# A nanobody against a fly thiol reductase

The starting design is a 122-residue nanobody with no confidently predicted way of sitting on its target, gamma-interferon-inducible lysosomal thiol reductase isoform X2 from the melanogaster subgroup. Every structure and binding outcome here comes from computation, not measurement.

Target sequence: MNMRGVSSRNLSHNIFAVDGSCDIWALLVSKSQLHDRAASKVVVTVYYEALCPDSKYFLAKQLLPTFKIAKSIMEVKLAPYGKAKTKQYNGKITFDCQHGPTECQANIYHACAAEMIEDPLLRLEVATCMIMDNRLPEEAMYKCAKQFNFDVTIIQNCFESNRGVDLLKVIGEATHLLRPPVTFIPTITIDGSQGRQESILKDLFSEICKAAGDSEEVKDVCQN

Starting nanobody: QVQLQESGGGLVQAGGSLRLSCAASGTISSIYRMGWYRQAPGKEREFVATINRRGRAYYADSVKGRFTISRDNAKNTVYLQMNSLKPEDTAVYYCAVFGIDASGGFIQLTYWGQGTQVTVSS

Predicted complex (target, then binder):
Amino acid sequence: MNMRGVSSRNLSHNIFAVDGSCDIWALLVSKSQLHDRAASKVVVTVYYEALCPDSKYFLAKQLLPTFKIAKSIMEVKLAPYGKAKTKQYNGKITFDCQHGPTECQANIYHACAAEMIEDPLLRLEVATCMIMDNRLPEEAMYKCAKQFNFDVTIIQNCFESNRGVDLLKVIGEATHLLRPPVTFIPTITIDGSQGRQESILKDLFSEICKAAGDSEEVKDVCQN
Amino acid sequence: QVQLQESGGGLVQAGGSLRLSCAASGTISSIYRMGWYRQAPGKEREFVATINRRGRAYYADSVKGRFTISRDNAKNTVYLQMNSLKPEDTAVYYCAVFGIDASGGFIQLTYWGQGTQVTVSS
């Protein structure tokens, strides 16, 4: 979730005395605790579906290879949801996923892995491993978490709790806020902008380098 | 609806053994995983062991090597063999069953047992 330029953010006004002279500091402090990585890095958000072949291709052939060489200048956010729908009746949340209930299950495992794995490279490696074969989402998660030495029970507990369902719901809300609306999966934003999807899908590294500034670190990564 | 019947709790001395069982009944065709959790007084409920439909088991580090989970898919029953019990294992043990229903859209179904008391005296 990136709330910059978004209407419903209220997190920032609670700490202050009523004088408005300190308001900017409190707002910036809340966001600045996240900013050390986001402010200096190009943020790539991938809106995808766990059973979508094009999503699988992008993660495996563009996203992970690019991140391995450019992680010092980029941050990745994963948004598994795509063209799913969320419904809420009597306090219960249900999902309808484009590739059926197996995709809903896989999307929640992806959301949980993205949330619970703190190391960004490990997070992307596990997600990319899982998307390679999601026919049995639980087994894919077990295999991939074990392959990268991550505790399977951390992801499984997230999946089985209210947290997993709530994560997918929030990802869905973020997906529905995207403008222009998502019509093709995957859809990628770079610093919140969709830009030219065809160019991004074919050569993510080049598009990251175009969006990055001209720091010494960016020159070191992008001029090779 | 799924109904859970737990049994096998009780009082045992340190070093002893207990076997818990939990039978699931009702509309259960969507169950993919069964497990055991425990809650000591004043603490959060914690994971103990889980087993999926294919028989793959996982254990909390604190019980690995001492506890064994198994399941009988024909009876929809999960067992927890607890050996080398310690006073730290004293808790209410809960059976948990995890299912998916896709008949009216995807929804996760979680069912909890009533809990069975395990008390390990020193």

Positions run sequentially along each chain, without antibody numbering. Each mutant is made from the running best and compared with it.

## The CDR loops

What happens with Y to S at position 32, N to R at 52, F to N at 98 and I to Y at 107?

The mutant ranks lower. These mutations span all three CDRs, but neither design has a reliable pose, so contacts cannot explain the result.

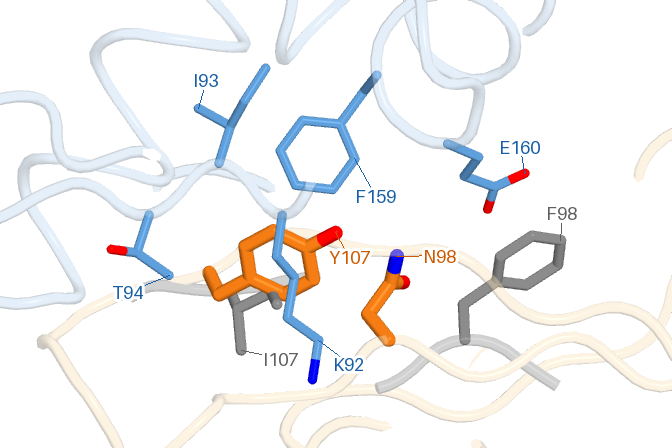
I107Y and F98N near target K92, T94, F159 and E160, with old side chains gray, new ones orange and target residues blue. Throughout, dashed lines are the polar contacts of just the one model drawn; a bond that most other predictions lack is treated as absent in the text.

What about F to I at position 106, in CDR3?

This is predicted to be harmful. An aromatic ring gives way to a smaller, branched side chain, again with no dependable pose to interpret. The starting design stays.

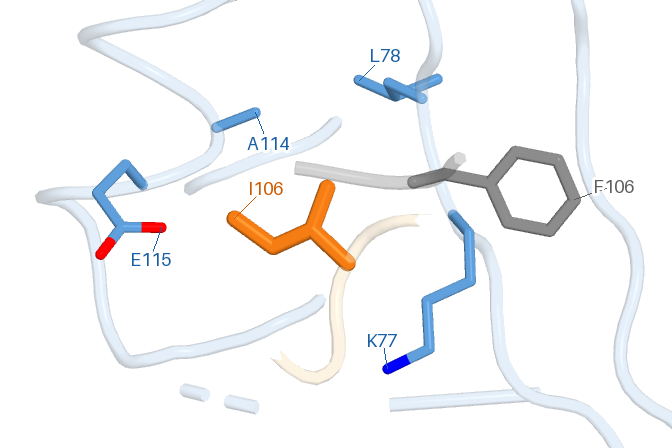
F106I near target K77, L78, A114 and E115, with the old binder overlaid on the new pose.

How does Q to R at position 108 fare?

It brings a large predicted gain and becomes the running best. A confident pose appears, in which the binder's R108 hydrogen-bonds to the backbone of target F159, E160 and S161 and lies against the first two. Arginine's long reach and positively charged hydrogen-bond donors probably suit the backbone carbonyls at this helix end.

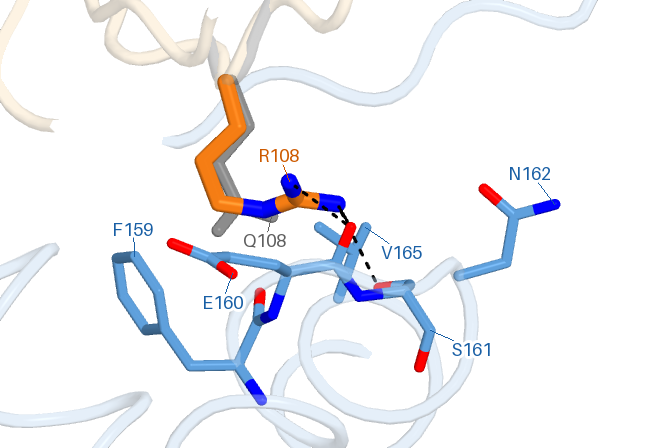
Q108R beside target F159, E160, S161, N162 and V165.

## CDR3 and the target strand

What does G to T at position 105 do?

The mutant is a much poorer predicted binder. The binder's glycine only grazes target strand residues T94 and F95, and with threonine the pose becomes uncertain. In this setting, the loop may lack the room or flexibility for a branched side chain.

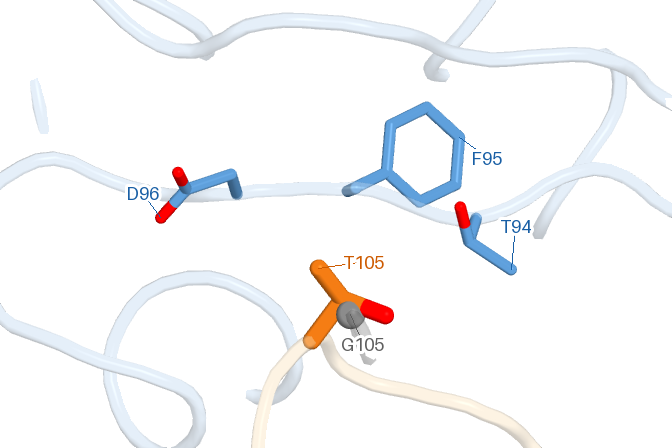
G105T beside target T94, F95 and D96.

And F to Y at position 106?

It ranks lower, so phenylalanine stays. Either residue forms a backbone-to-backbone hydrogen bond with target F95 and nestles against target F95, P101, C104, Q105 and I108. These unchanged contacts do not account for the difference.

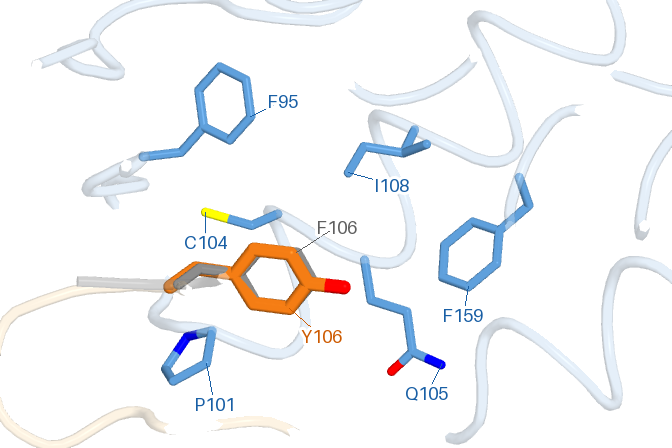
F106Y among target F95, P101, C104, Q105, I108 and F159.

What comes of Y to F at position 58, G to S at 104, I to F at 107 and R to K at 108?

The result is a large predicted loss, with no trustworthy pose. Beforehand, the binder's Y58 rests on target V152 and T153, G104 brushes target T94, and I107 lies against target K92 and T94. Lysine keeps the charge at binder position 108 but may not reproduce arginine's hydrogen bonds, though no single mutation can be blamed.

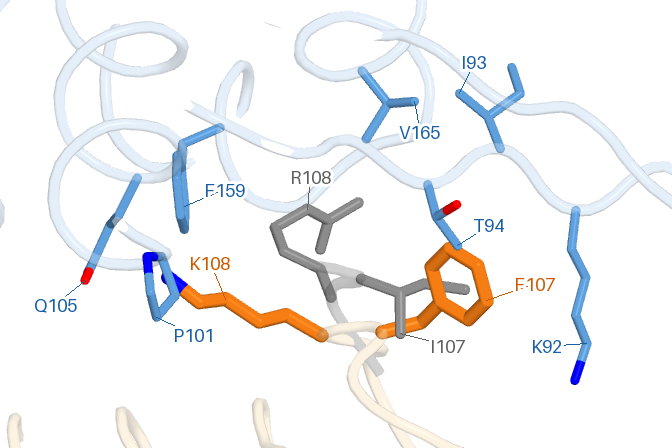
R108K and I107F near target K92, T94, F159 and V165, overlaid on the earlier pose.

## CDR3 with the neighbouring loops

How about N to S at position 52, A to M at 102, F to Y at 106 and I to S at 107?

Together they are predicted to be helpful, and all are carried forward. The binder's M102 extends alanine's contact with target P101 to Q105, Y106 keeps the ring's partners, and S107 keeps target T94 but leaves K92. In CDR2, S52 gives up asparagine's contacts with target E138 and E139 and only skims E160.

The pose also shifts: binder R53 and R54 form salt bridges with target E138, while binder R56 loses its bridge to target E139. Credit belongs to the set, which includes a tyrosine that ranks lower when introduced alone.

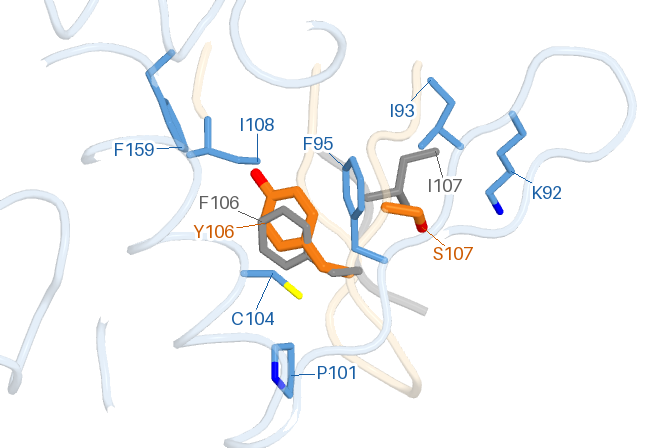
F106Y and I107S near target K92, F95, P101, C104 and I108.

What follows from R to S at position 33, Y to F at 58, G to W at 105 and Y to F at 106?

The mutant ranks far lower and has no convincing pose. Binder R33 has only a glancing contact with target E160 to lose, but Y58 hydrogen-bonds to target N157, which phenylalanine's side chain cannot do. Tryptophan may also crowd the target strand, and the anchoring ring at binder position 106 loses its hydroxyl. These effects cannot be separated.

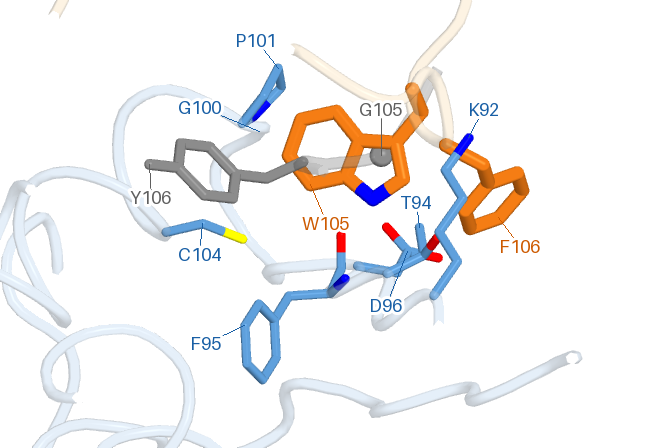
Y106F and G105W near target T94, F95, D96 and P101, overlaid on the earlier pose.

What if CDR3 takes F to L at position 98, G to T at 105, L to T at 109 and T to R at 110?

This is a better predicted binder and the new running best. The binder's L98 packs against target E160 and R110 hydrogen-bonds to its backbone, where neither predecessor makes a lasting contact. Binder T105 settles on target T94 and D96, while T109 drops leucine's faint touch on target K92.

As the pose shifts, binder R33 replaces R53 and R54 in pairing with target E138, and framework F47 reaches target T153 and N157. Threonine at 105, costly on its own earlier, seems to depend on its surroundings.

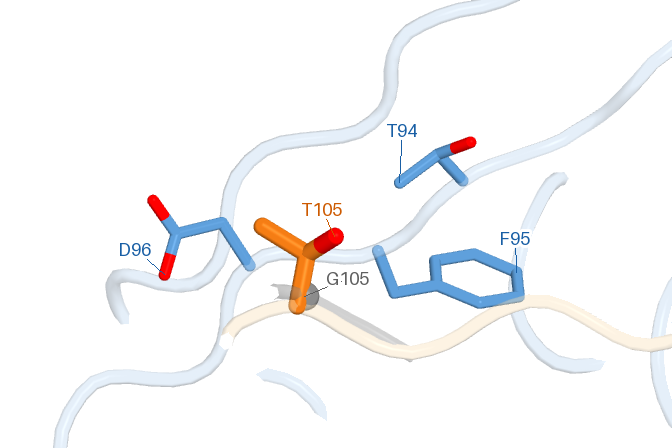
G105T beside target T94, F95 and D96.

Where do Y to A at position 32, R to F at 56, G to S at 104 and Y to N at 106 lead?

They are predicted to be very harmful, and the pose is no longer reliable. In the running best, Y32 hydrogen-bonds to target E138 and rests on target F159, R56 forms a salt bridge with target E139, G104 grazes target P101, and Y106 sits beside target F95. Removing both rings and the charge together plausibly costs too much.

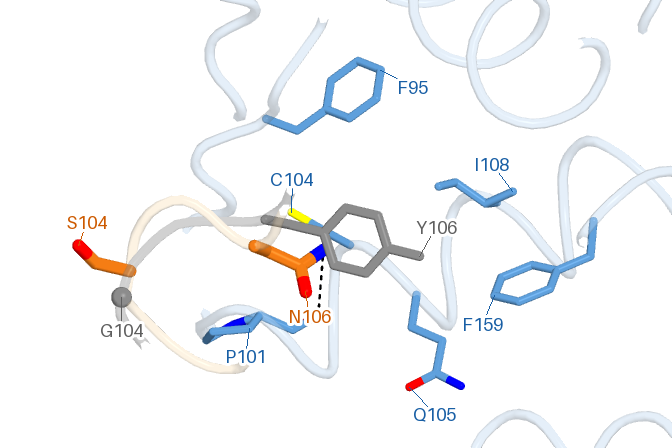
Y106N and G104S near target F95, P101, C104, Q105 and I108.

## Side chains along CDR3

What is the effect of Y to F at position 106 alone?

It gives a large predicted loss. Phenylalanine keeps tyrosine's contacts and adds target F159. Elsewhere, binder Y32 gains a hydrogen bond to target Q105, but binder F47 leaves target T153, binder Y58 leaves target M141, and binder R108 loses its hydrogen bond to target F159. Since phenylalanine ranks higher in the earlier setting, the preferred ring probably depends on how the whole nanobody sits.

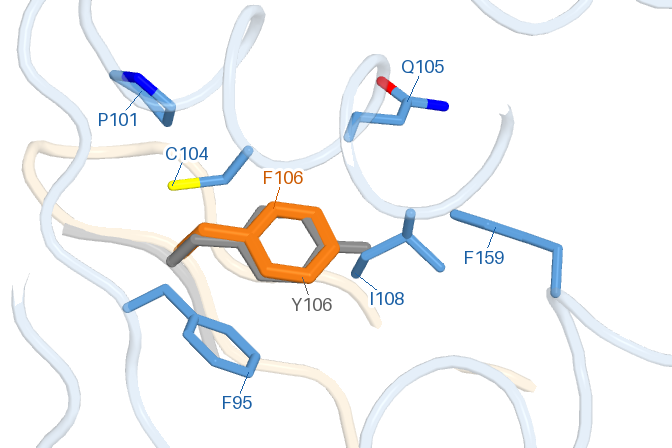
Y106F among target F95, P101, C104, Q105, I108 and F159.

How does R to L at position 108 compare?

It ranks far lower. Leucine lies against target F159, but its side chain cannot make arginine's hydrogen bonds to the target backbone. Binder F47, I100 and Y106 also lose their packing with target T153, F159 and F95, respectively, suggesting that the arginine steadies the wider interface.

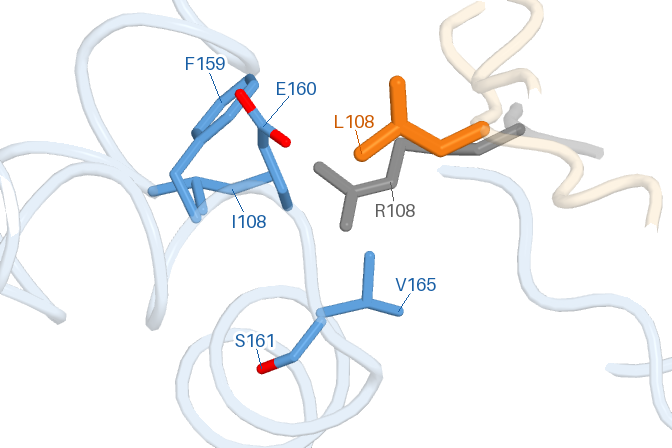
R108L near target I108, F159, E160, S161 and V165.

And L to Y at position 98?

The mutant is a far poorer predicted binder. Leucine rests on target E160, whereas tyrosine finds no stable partner. The pose moves, with binder R53 replacing R33 at target E138 and binder F47 leaving target T153 and N157. Phenylalanine also lacks a steady contact here, so an aromatic ring may fit this spot poorly.

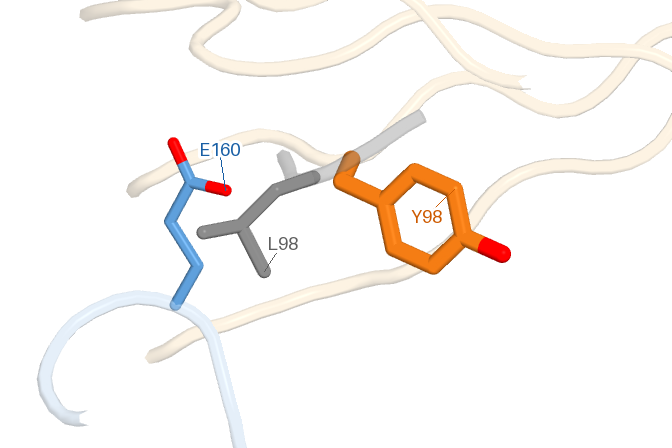
L98Y beside target E160.

## The acidic patch

What happens with R to Y at position 33, T to D at 50, R to Y at 56 and Y to P at 106?

The predicted loss is large, and no clear pose remains. The mutations remove salt bridges from binder R33 to target E138 and E160, and from binder R56 to target E139. Aspartate puts a negative charge where binder T50 hydrogen-bonds to target E160. Proline removes both the ring and the backbone NH at binder position 106. Any of these could contribute.

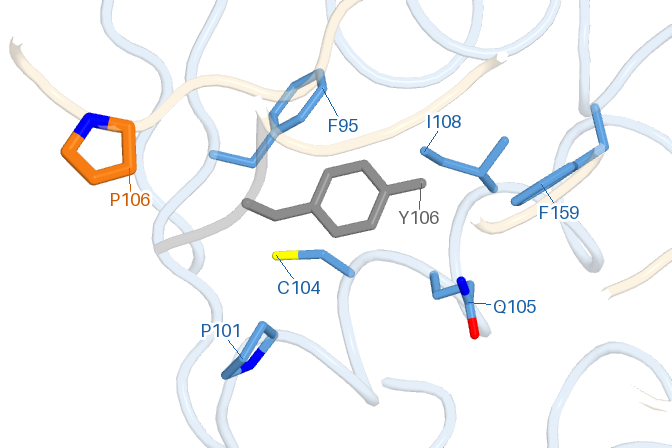
Y106P near target F95, P101, C104, Q105 and I108, overlaid on the earlier pose.

What does R to S at position 33 do alone?

It ranks higher and is kept. The binder's serine trades salt bridges with target E138 and E160 for a hydrogen bond to E160. Binder S52 now hydrogen-bonds to target E138, while binder R54 and R56 gain packing against target E139 and E138, respectively. The smaller side chain may let CDR2 settle closer, although it also appears in an earlier combination that ranks far lower.

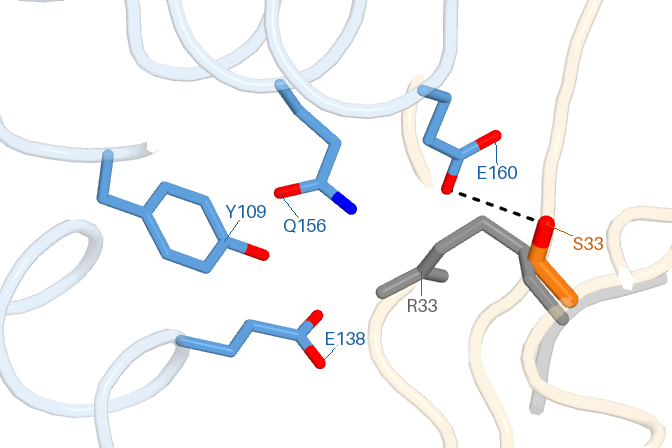
R33S among target Y109, E138, Q156 and E160.

## The whole interface

This last mutant is the overall best, ranking far above the start with a confidently predicted interface.

Final nanobody: QVQLQESGGGLVQAGGSLRLSCAASGTISSIYSMGWYRQAPGKEREFVATISRRGRAYYADSVKGRFTISRDNAKNTVYLQMNSLKPEDTAVYYCAVLGIDMSGTYSRTRYWGQGTQVTVSS

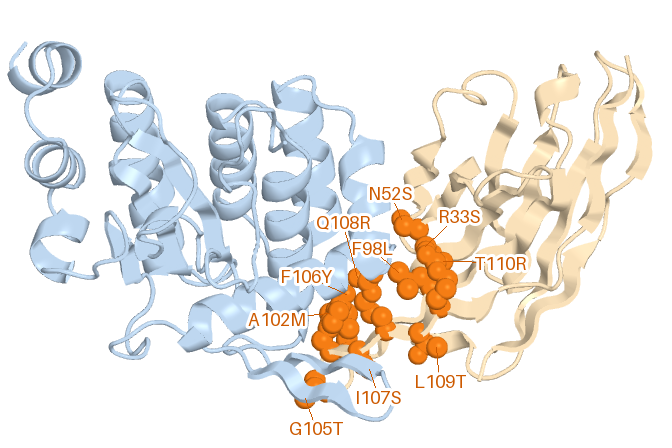
The final complex, with the target pale blue, the binder pale orange and side chains that differ from the start as orange spheres.

What does this target want from a binder?

The predictions favor arginine at binder position 108, hydrogen-bonding to the backbone of target F159 through S161. They also favor an aromatic residue at binder position 106, tyrosine in the final setting, paired with the backbone of target F95 and packed against target P101, C104, Q105 and I108. Around target E160, they favor leucine at binder position 98 and a small, polar serine at 33.

Supporting contacts, not tested singly, come from binder Y32, T50, S52, Y58 and R110 as hydrogen-bond partners, R54 and R56 as counter-charges to target E139, and F47, I100 and M102 as packing residues. Binder D61 remains near the like-charged target D151.

The predictions argue against leucine at binder position 108, tyrosine at 98 and removing the ring at 106. They also caution against assuming that more salt bridges mean a better design, or that a mutation at 105 or 106 behaves alike in every setting.